Biochemist: The target is Plasmid-related protein.

Target sequence: MKTETYLIVKFGALMRLKDLAELLGRSVNGLRVSLYSDTELSRKLKPTMIRIGRRIYFRTQQVTLALELEIPQTNQE

Starting minibinder: MTVREIKKAIRQTKRDITQGPADIKGLRKYLAKTRRRIRALEAAGGGHEKELLKALVLARTLENEIPAFIREWAQAKRDLPIQKRRLRNA

Co-folded model of the target and the binder:
């Protein structure tokens, strides 16, 4: 099973901030602070963000690519 | 929890309550847009299968998200007085 498919089944096409925090093993507040700072994580994740109303979501497919997530590991890195 | 942490939680809860109606409208608008996209892809016929699948998954995500958000919005309304009591007692 590809990581993208697994995450889409688990979280859907859009992830909330709390879903992303769960994925990364971080607190929601800690992740929020990182996203509003100029960090490597912020630079990777901001392009995956979509705003719907005043809510922020992250496109699951793009998160998988931006963070190079693999379950199972299929890339030789 | 510190007083600072409780105050921050209260501010966030108040924003969530106030912003709820606009967020629901935004989610419904995006779902409607996604459904129009699906109809357009279906009308175009073959050759768009991957994009149709992506749009269907997105619509399903939004269909699940809207009621979940409404429940959380209702919960935020119930949480606020509890948070305020914790602040008074801190």
């Amino acid at each position: 099973m590809k990581t993208e498919t697994y995450l889409i089944v688990k979280f859907g096409a859009l992830m909330r901030l709390k879903d992303l925090a769960e994925l990364l093993g971080r607190s929601v507040n800690g992740l929020r602070v990182s996203l509003y700072s100029d960090t490597e994580l912020s630079r990777k994740l901001k392009p995956t963000m979509i705003r719907i109303g005043r809510r922020i979501y992250f496109r699951t497919q793009q998160v998988t690519l931006a963070l190079e997530l693999e379950i199972p590991q299929t890339n030789q890195e | 929890m510190t007083v600072r942490e409780i105050k921050k939680a209260i501010r966030q809860t108040k924003r969530d309550i106030t912003q709820g109606p606009a967020d629901i409208k935004g989610l419904r608008k995006y779902l409607a847009k996604t459904r129009r996209r699906i109809r357009a892809l279906e009308a175009a016929g073959g050759g768009h299968e991957k994009e149709l699948l992506k749009a269907l998954v997105l619509a399903r995500t939004l269909e699940n998200e809207i009621p979940a958000f409404i429940r959380e919005w209702a919960q935020a309304k119930r949480d606020l007085p509890i948070q305020k009591r914790r602040l008074r007692n801190a």

Structural biologist: Every structure and effect on binding here is a computed prediction, presumably a sensible guess, but not a measurement.

Biochemist: Trial 1 makes Q19D and Y30I in the binder. How does it fare?

Structural biologist: The pair is computed to be strongly unfavorable against the starting design, which remains the current lead. In the binder's first helix, Q19 rests against target R54, and Y30 covers target I50 and I52. The variant has no reliable placement on the target. Isoleucine may lack the ring's reach across those hydrophobic strand residues, but either substitution could be responsible.

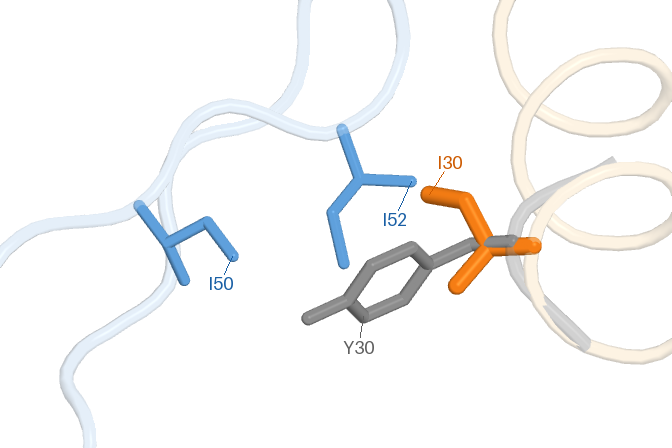
Y30I overlaid on the earlier design's pose, with the old side chain gray, the new one orange, and target I50 and I52 blue. Each close-up shows one of several predicted models, with close polar atoms joined by dashes; only those that persist from model to model count as bonds in the text.

Biochemist: What about L58P with E65M in trial 2?

Structural biologist: That is also computed to be strongly unfavorable. On the binder's second helix, L58 sits against target A13 and L14, while E65 forms a salt bridge with target R16 and hydrogen-bonds to target Y57. The new contacts are uncertain. Proline probably disturbs the helix, and methionine cannot supply glutamate's charge.

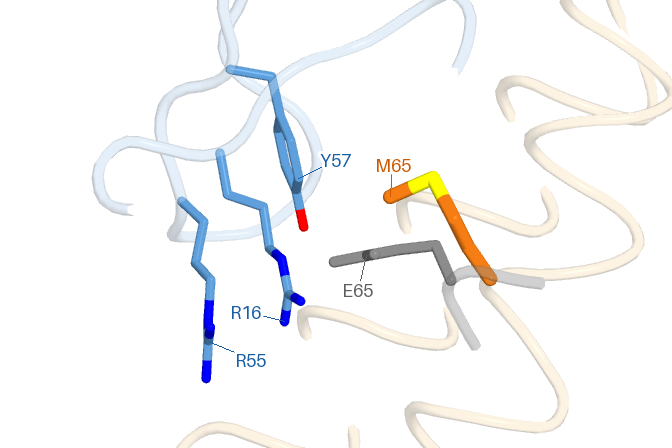
Binder E65M with target R16, R55 and Y57.

Biochemist: Trial 3 combines L27Y and F69Y.

Structural biologist: Together they are computed to be unfavorable. Binder L27 nestles against target I52 and Y57, and binder F69 lies against target R55. Each substitution adds bulk and a hydroxyl that may be hard to accommodate, though there is no dependable bound structure to confirm it.

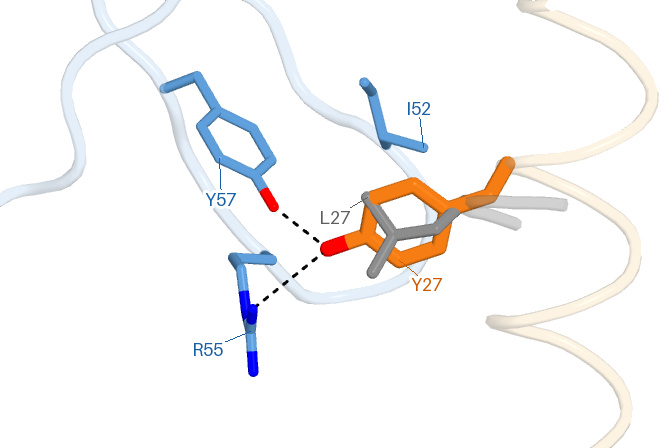
Binder L27Y with target I52, R55 and Y57.

Biochemist: And A68G alone, in trial 4?

Structural biologist: Its computed effect is highly unfavorable. Binder A68 only grazes target R16, so that contact hardly explains the result, and the variant's position is unresolved. Glycine's flexibility may weaken the second helix, between binder E65 and E72.

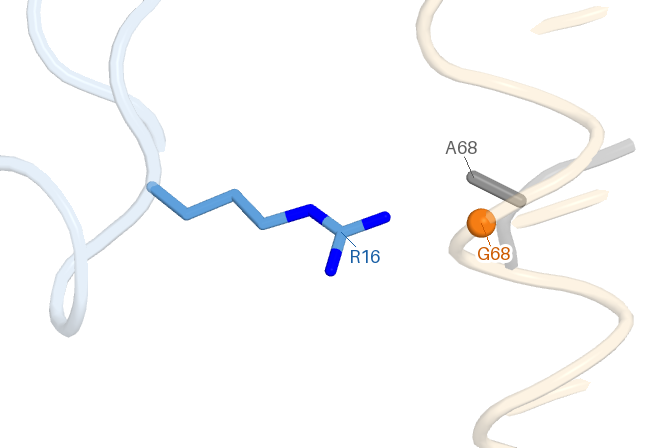
Binder A68G near target R16, overlaid on the earlier design's pose.

Biochemist: Trial 5 pairs L27Y with E65N. What happens?

Structural biologist: This is computed to be very unfavorable. Asparagine is shorter than glutamate and neutral, so it cannot keep the salt bridge to target R16 and may not reach target Y57. The new tyrosine also alters the leucine site beside target I52. With no clear docking, I cannot divide the blame.

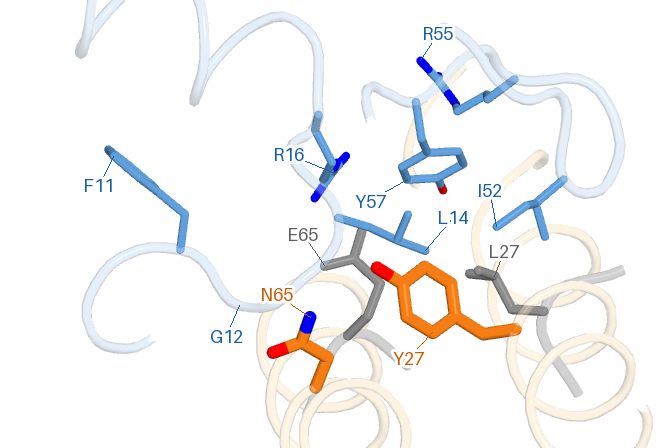
Binder L27Y and E65N with target residues including L14, R16, I52 and Y57.

Biochemist: What do V57I and T61V do in trial 6?

Structural biologist: They are computed to be strongly unfavorable. In the second helix, binder V57 just brushes target I8 and A13. Binder T61 fits against the target loop at G12, A13 and L14, hydrogen-bonding to the A13 backbone. The variant cannot be placed with confidence. Valine resembles threonine in shape but lacks its hydroxyl, so losing that bond is a plausible cause.

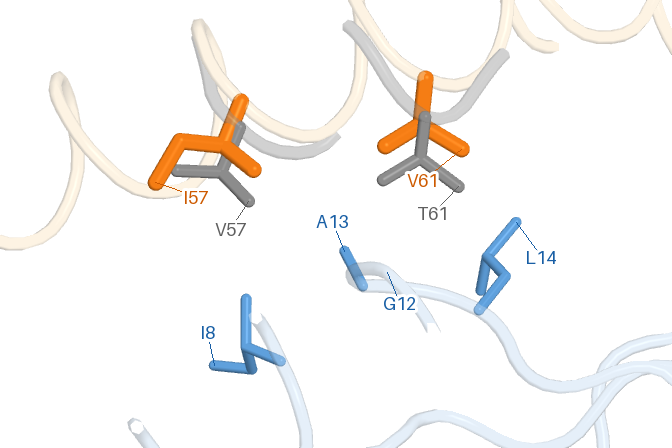
Binder T61V and V57I with target I8, G12, A13 and L14.

Biochemist: Trial 7 brings Y30L and L56K.

Structural biologist: The computed result is again very unfavorable. Binder L56 has no persistent contact with the target, whereas Y30 spans target I50 and I52. Leucine may cover that patch less well, or the new lysine may unsettle the binder's own fold. No trustworthy arrangement emerges to distinguish these.

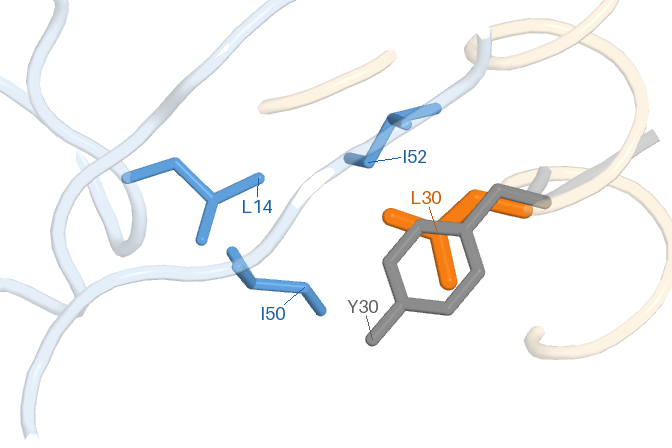
Binder Y30L with target L14, I50 and I52, overlaid on the earlier design's pose.

Biochemist: How about D23N in trial 8?

Structural biologist: By itself, it is computed to be strongly unfavorable. Binder D23, in the first helix, hydrogen-bonds to the backbone of target R54 and leans against target R55. Where asparagine would sit is unclear. It keeps the size and removes the charge, which suggests that a carboxylate suits this arginine-rich spot.

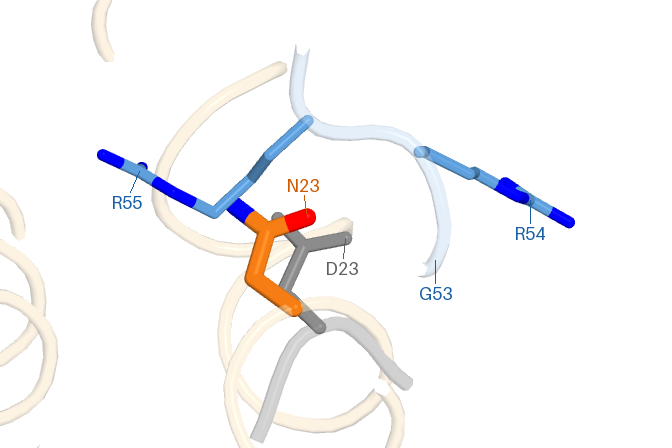
Binder D23N with target G53, R54 and R55, overlaid on the earlier design's pose.

Biochemist: Trial 9 makes E65I and E72D.

Structural biologist: That combination is computed to be highly unfavorable. Both binder glutamates reach from the second helix to form salt bridges with target R16. Isoleucine removes a charge and aspartate shortens the other's reach, probably weakening that pairing, although the variant's contacts cannot be read reliably.

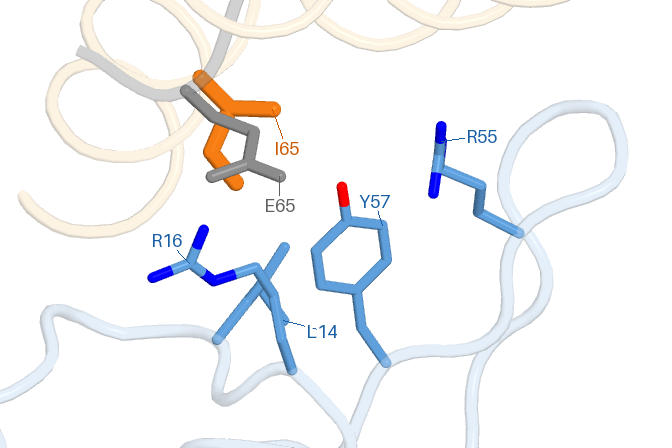
Binder E65I with target L14, R16, R55 and Y57.

Biochemist: And L58I in trial 10?

Structural biologist: It is computed to be unfavorable by a wide margin. The leucine fits against target A13 and L14, while the isoleucine variant finds no convincing position. Both are hydrophobic, so shape probably matters: isoleucine branches closer to the backbone and may suit this helical site poorly.

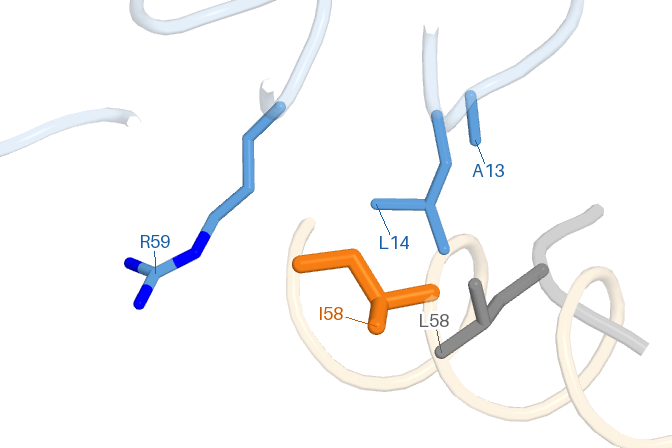
Binder L58I with target A13, L14 and R59.

Biochemist: What about K8R with F69T in trial 11?

Structural biologist: The pair is computed to be strongly favorable, and both substitutions enter the current lead. Binder position 8 makes no lasting target contact before or after. At binder position 69, a ring lying against target R55 gives way to a threonine that hydrogen-bonds to it. Binder D23 and E72 also gain salt bridges to target R55. Removing the ring may let that arginine reach the surrounding acids, though a contribution from K8R cannot be excluded.

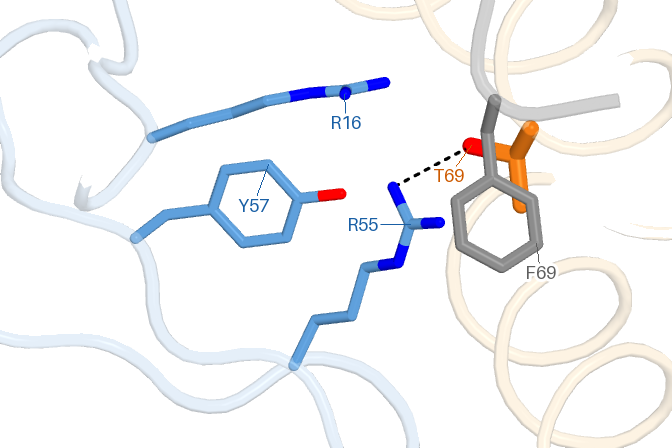
Binder F69T with target R16, R55 and Y57.

Biochemist: Trial 12 applies T61L and T69F to the current lead.

Structural biologist: These are computed to be very unfavorable. Binder T61 hydrogen-bonds to the backbone of target A13, and binder T69 to target R55. Both replacements are larger and lack a hydroxyl. Crowding or lost polar contacts could explain it, but the new binding geometry is uncertain.

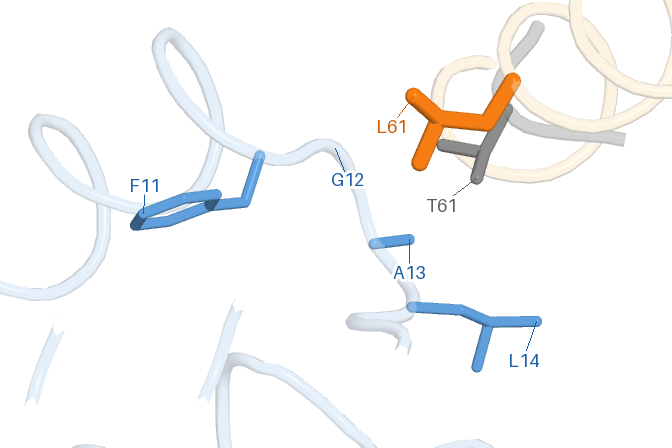
Binder T61L with target F11, G12, A13 and L14, overlaid on the earlier design's pose.

Biochemist: How do D23S and E65K fare in trial 13?

Structural biologist: Their computed effect is unfavorable. Binder S23 keeps the hydrogen bond to the target R54 backbone but loses the salt bridge and packing with target R55. Binder K65 settles against target L14 and Y57 and bonds to the L14 backbone, giving up glutamate's bridges to target R16 and R55. Elsewhere, binder E72 gains a bridge to target K18, while binder L58 leaves target A13 and binder T69 loses its bond to target R55. The gains apparently cannot replace acids facing arginines.

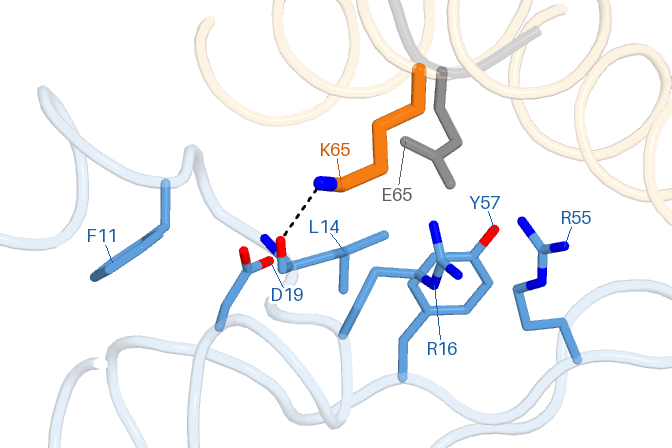
Binder E65K with target residues including L14, R16, R55 and Y57.

Biochemist: Trial 14 is T69Q alone.

Structural biologist: It is computed to be unfavorable. Glutamine retains a hydrogen bond to target R55, lies against it, and adds a bond to target Y57. However, binder E65 loses its salt bridge to target R55. A longer side chain may therefore gain contacts of its own at the expense of a neighbor's more valuable one.

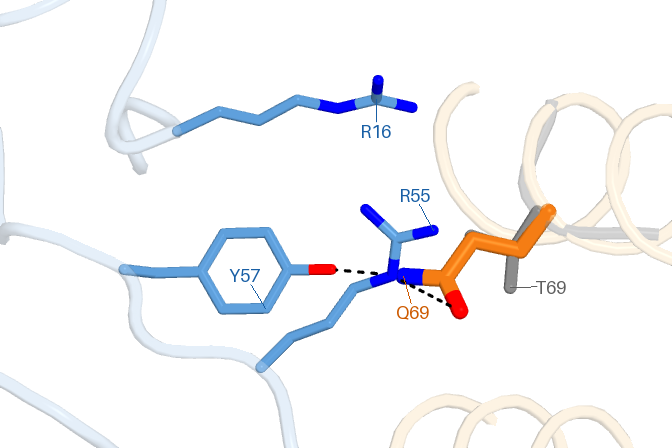
Binder T69Q with target R16, R55 and Y57.

Biochemist: What happens with L27F and E65W in trial 15?

Structural biologist: The outcome is computed to be strongly unfavorable. Binder F27 still meets target I52 and Y57. Binder W65 lies across target L14, R16 and Y57, but without glutamate's salt bridges or hydrogen bond. Binder V57 gains packing with target A13, yet binder Q19 and D23 lose their contacts with target R54, and binder T61 parts from target L14. The added bulk may shift the whole interface.

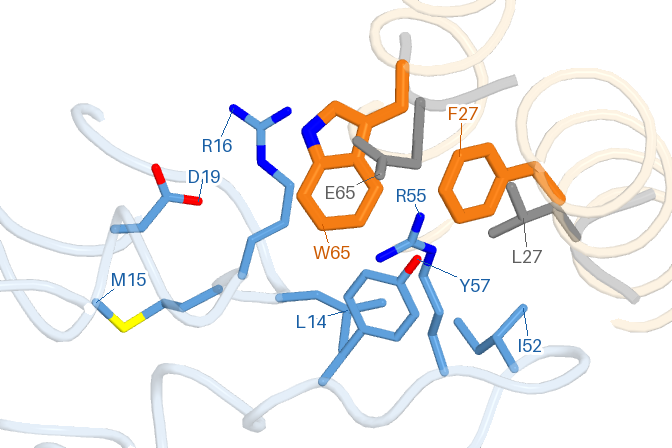
Binder E65W and L27F with target residues including L14, R16, I52, R55 and Y57.

Biochemist: Trial 16 introduces Y30W and A68E.

Structural biologist: This pair, too, is computed to be highly unfavorable. Binder W30 keeps target I50 and I52 and also reaches target L14, while binder E68, like alanine, only skims target R16. Target R55 loses its bridge to binder E65, and its hydrogen bond with binder T69 becomes simple packing. Binder R15 also comes up against target R54, bringing like charges together. These polar costs may outweigh the wider hydrophobic coverage.

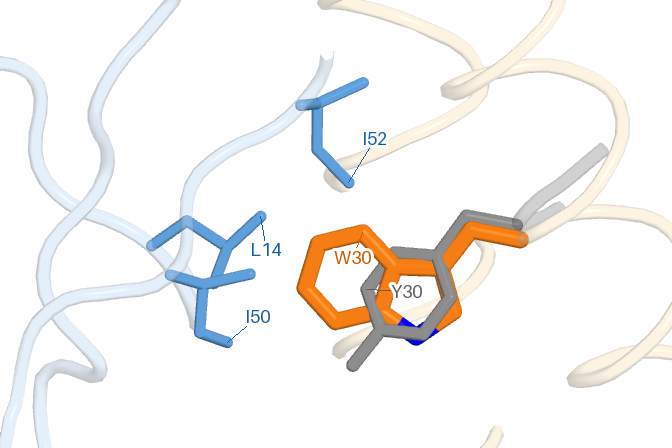
Binder Y30W with target L14, I50 and I52.

Biochemist: And K54E with V57M in trial 17?

Structural biologist: They are computed to be roughly neutral, and neither is carried forward. Binder position 54 scarcely meets target Q61 with either charge. Binder M57 rests against target I8, which valine only brushed. This edge of the interface seems fairly tolerant.

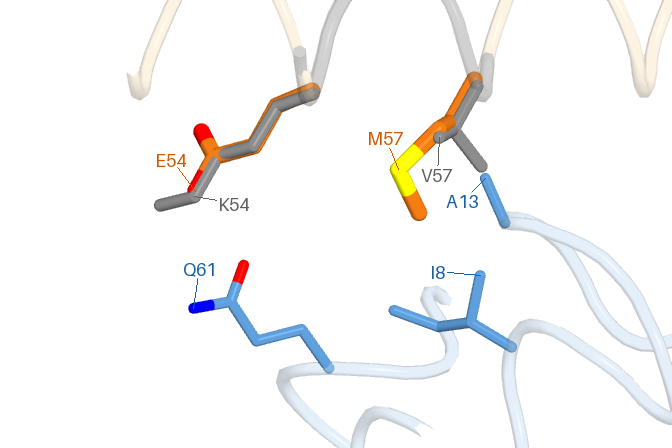
Binder V57M and K54E with target I8, A13 and Q61.

Biochemist: Trial 18 is Q19D alone.

Structural biologist: It is computed to be favorable and joins the current lead. Binder D19 lies against target R54, as glutamine did. Target R55 loses its packing with binder D23, though their salt bridge stays, and its hydrogen bond to binder T69. These contacts do not explain the gain. A negative charge near target R54 may help even without a defined salt bridge. The result also casts suspicion on Y30I in trial 1, although the background differs.

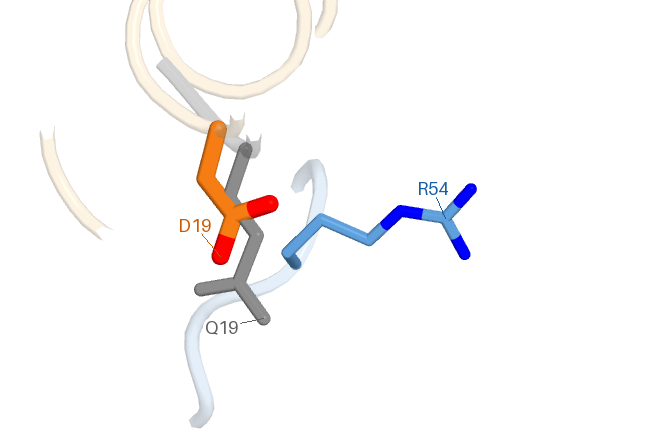
Binder Q19D with target R54.

Biochemist: Which design ranks best overall?

Structural biologist: The one carrying K8R, Q19D and F69T. It is computed to be far more favorable than the start, and its interface is predicted with confidence.

Its sequence is: MTVREIKRAIRQTKRDITDGPADIKGLRKYLAKTRRRIRALEAAGGGHEKELLKALVLARTLENEIPATIREWAQAKRDLPIQKRRLRNA

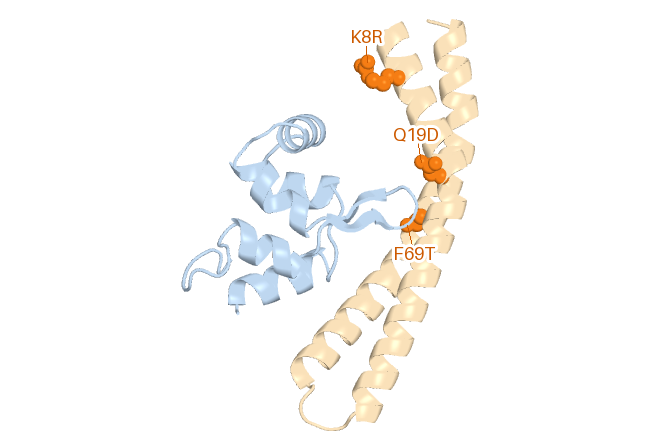
The whole final complex, with the target pale blue, the binder pale orange, and side chains that differ from the start as orange spheres.

Biochemist: So what does this target want from a binder?

Structural biologist: The predictions favor acids facing its arginines. Binder E65 and E72 pair with target R16 and R55, and E65 also bonds to target Y57. Binder D23 engages target R55 and the R54 backbone, and binder D19 sits beside target R54. At binder position 69, they favor compact threonine, probably more for the room it leaves than for its hydrogen bond, which the best design lacks.

They also favor closely fitted packing: binder L27 against target I52 and Y57, binder Y30 over target I50 and I52, and binder L58 against target A13 and L14. Binder T61 supplies a small side chain whose hydroxyl can reach that loop's backbone.

They argue against removing the acids, enlarging position 69, swapping L58 for isoleucine, or putting glycine or proline into the second helix. Larger rings at binder positions 27 and 30 and nonpolar replacements for T61 also look unpromising, although these, like proline and the glutamate replacements, appear only alongside other substitutions.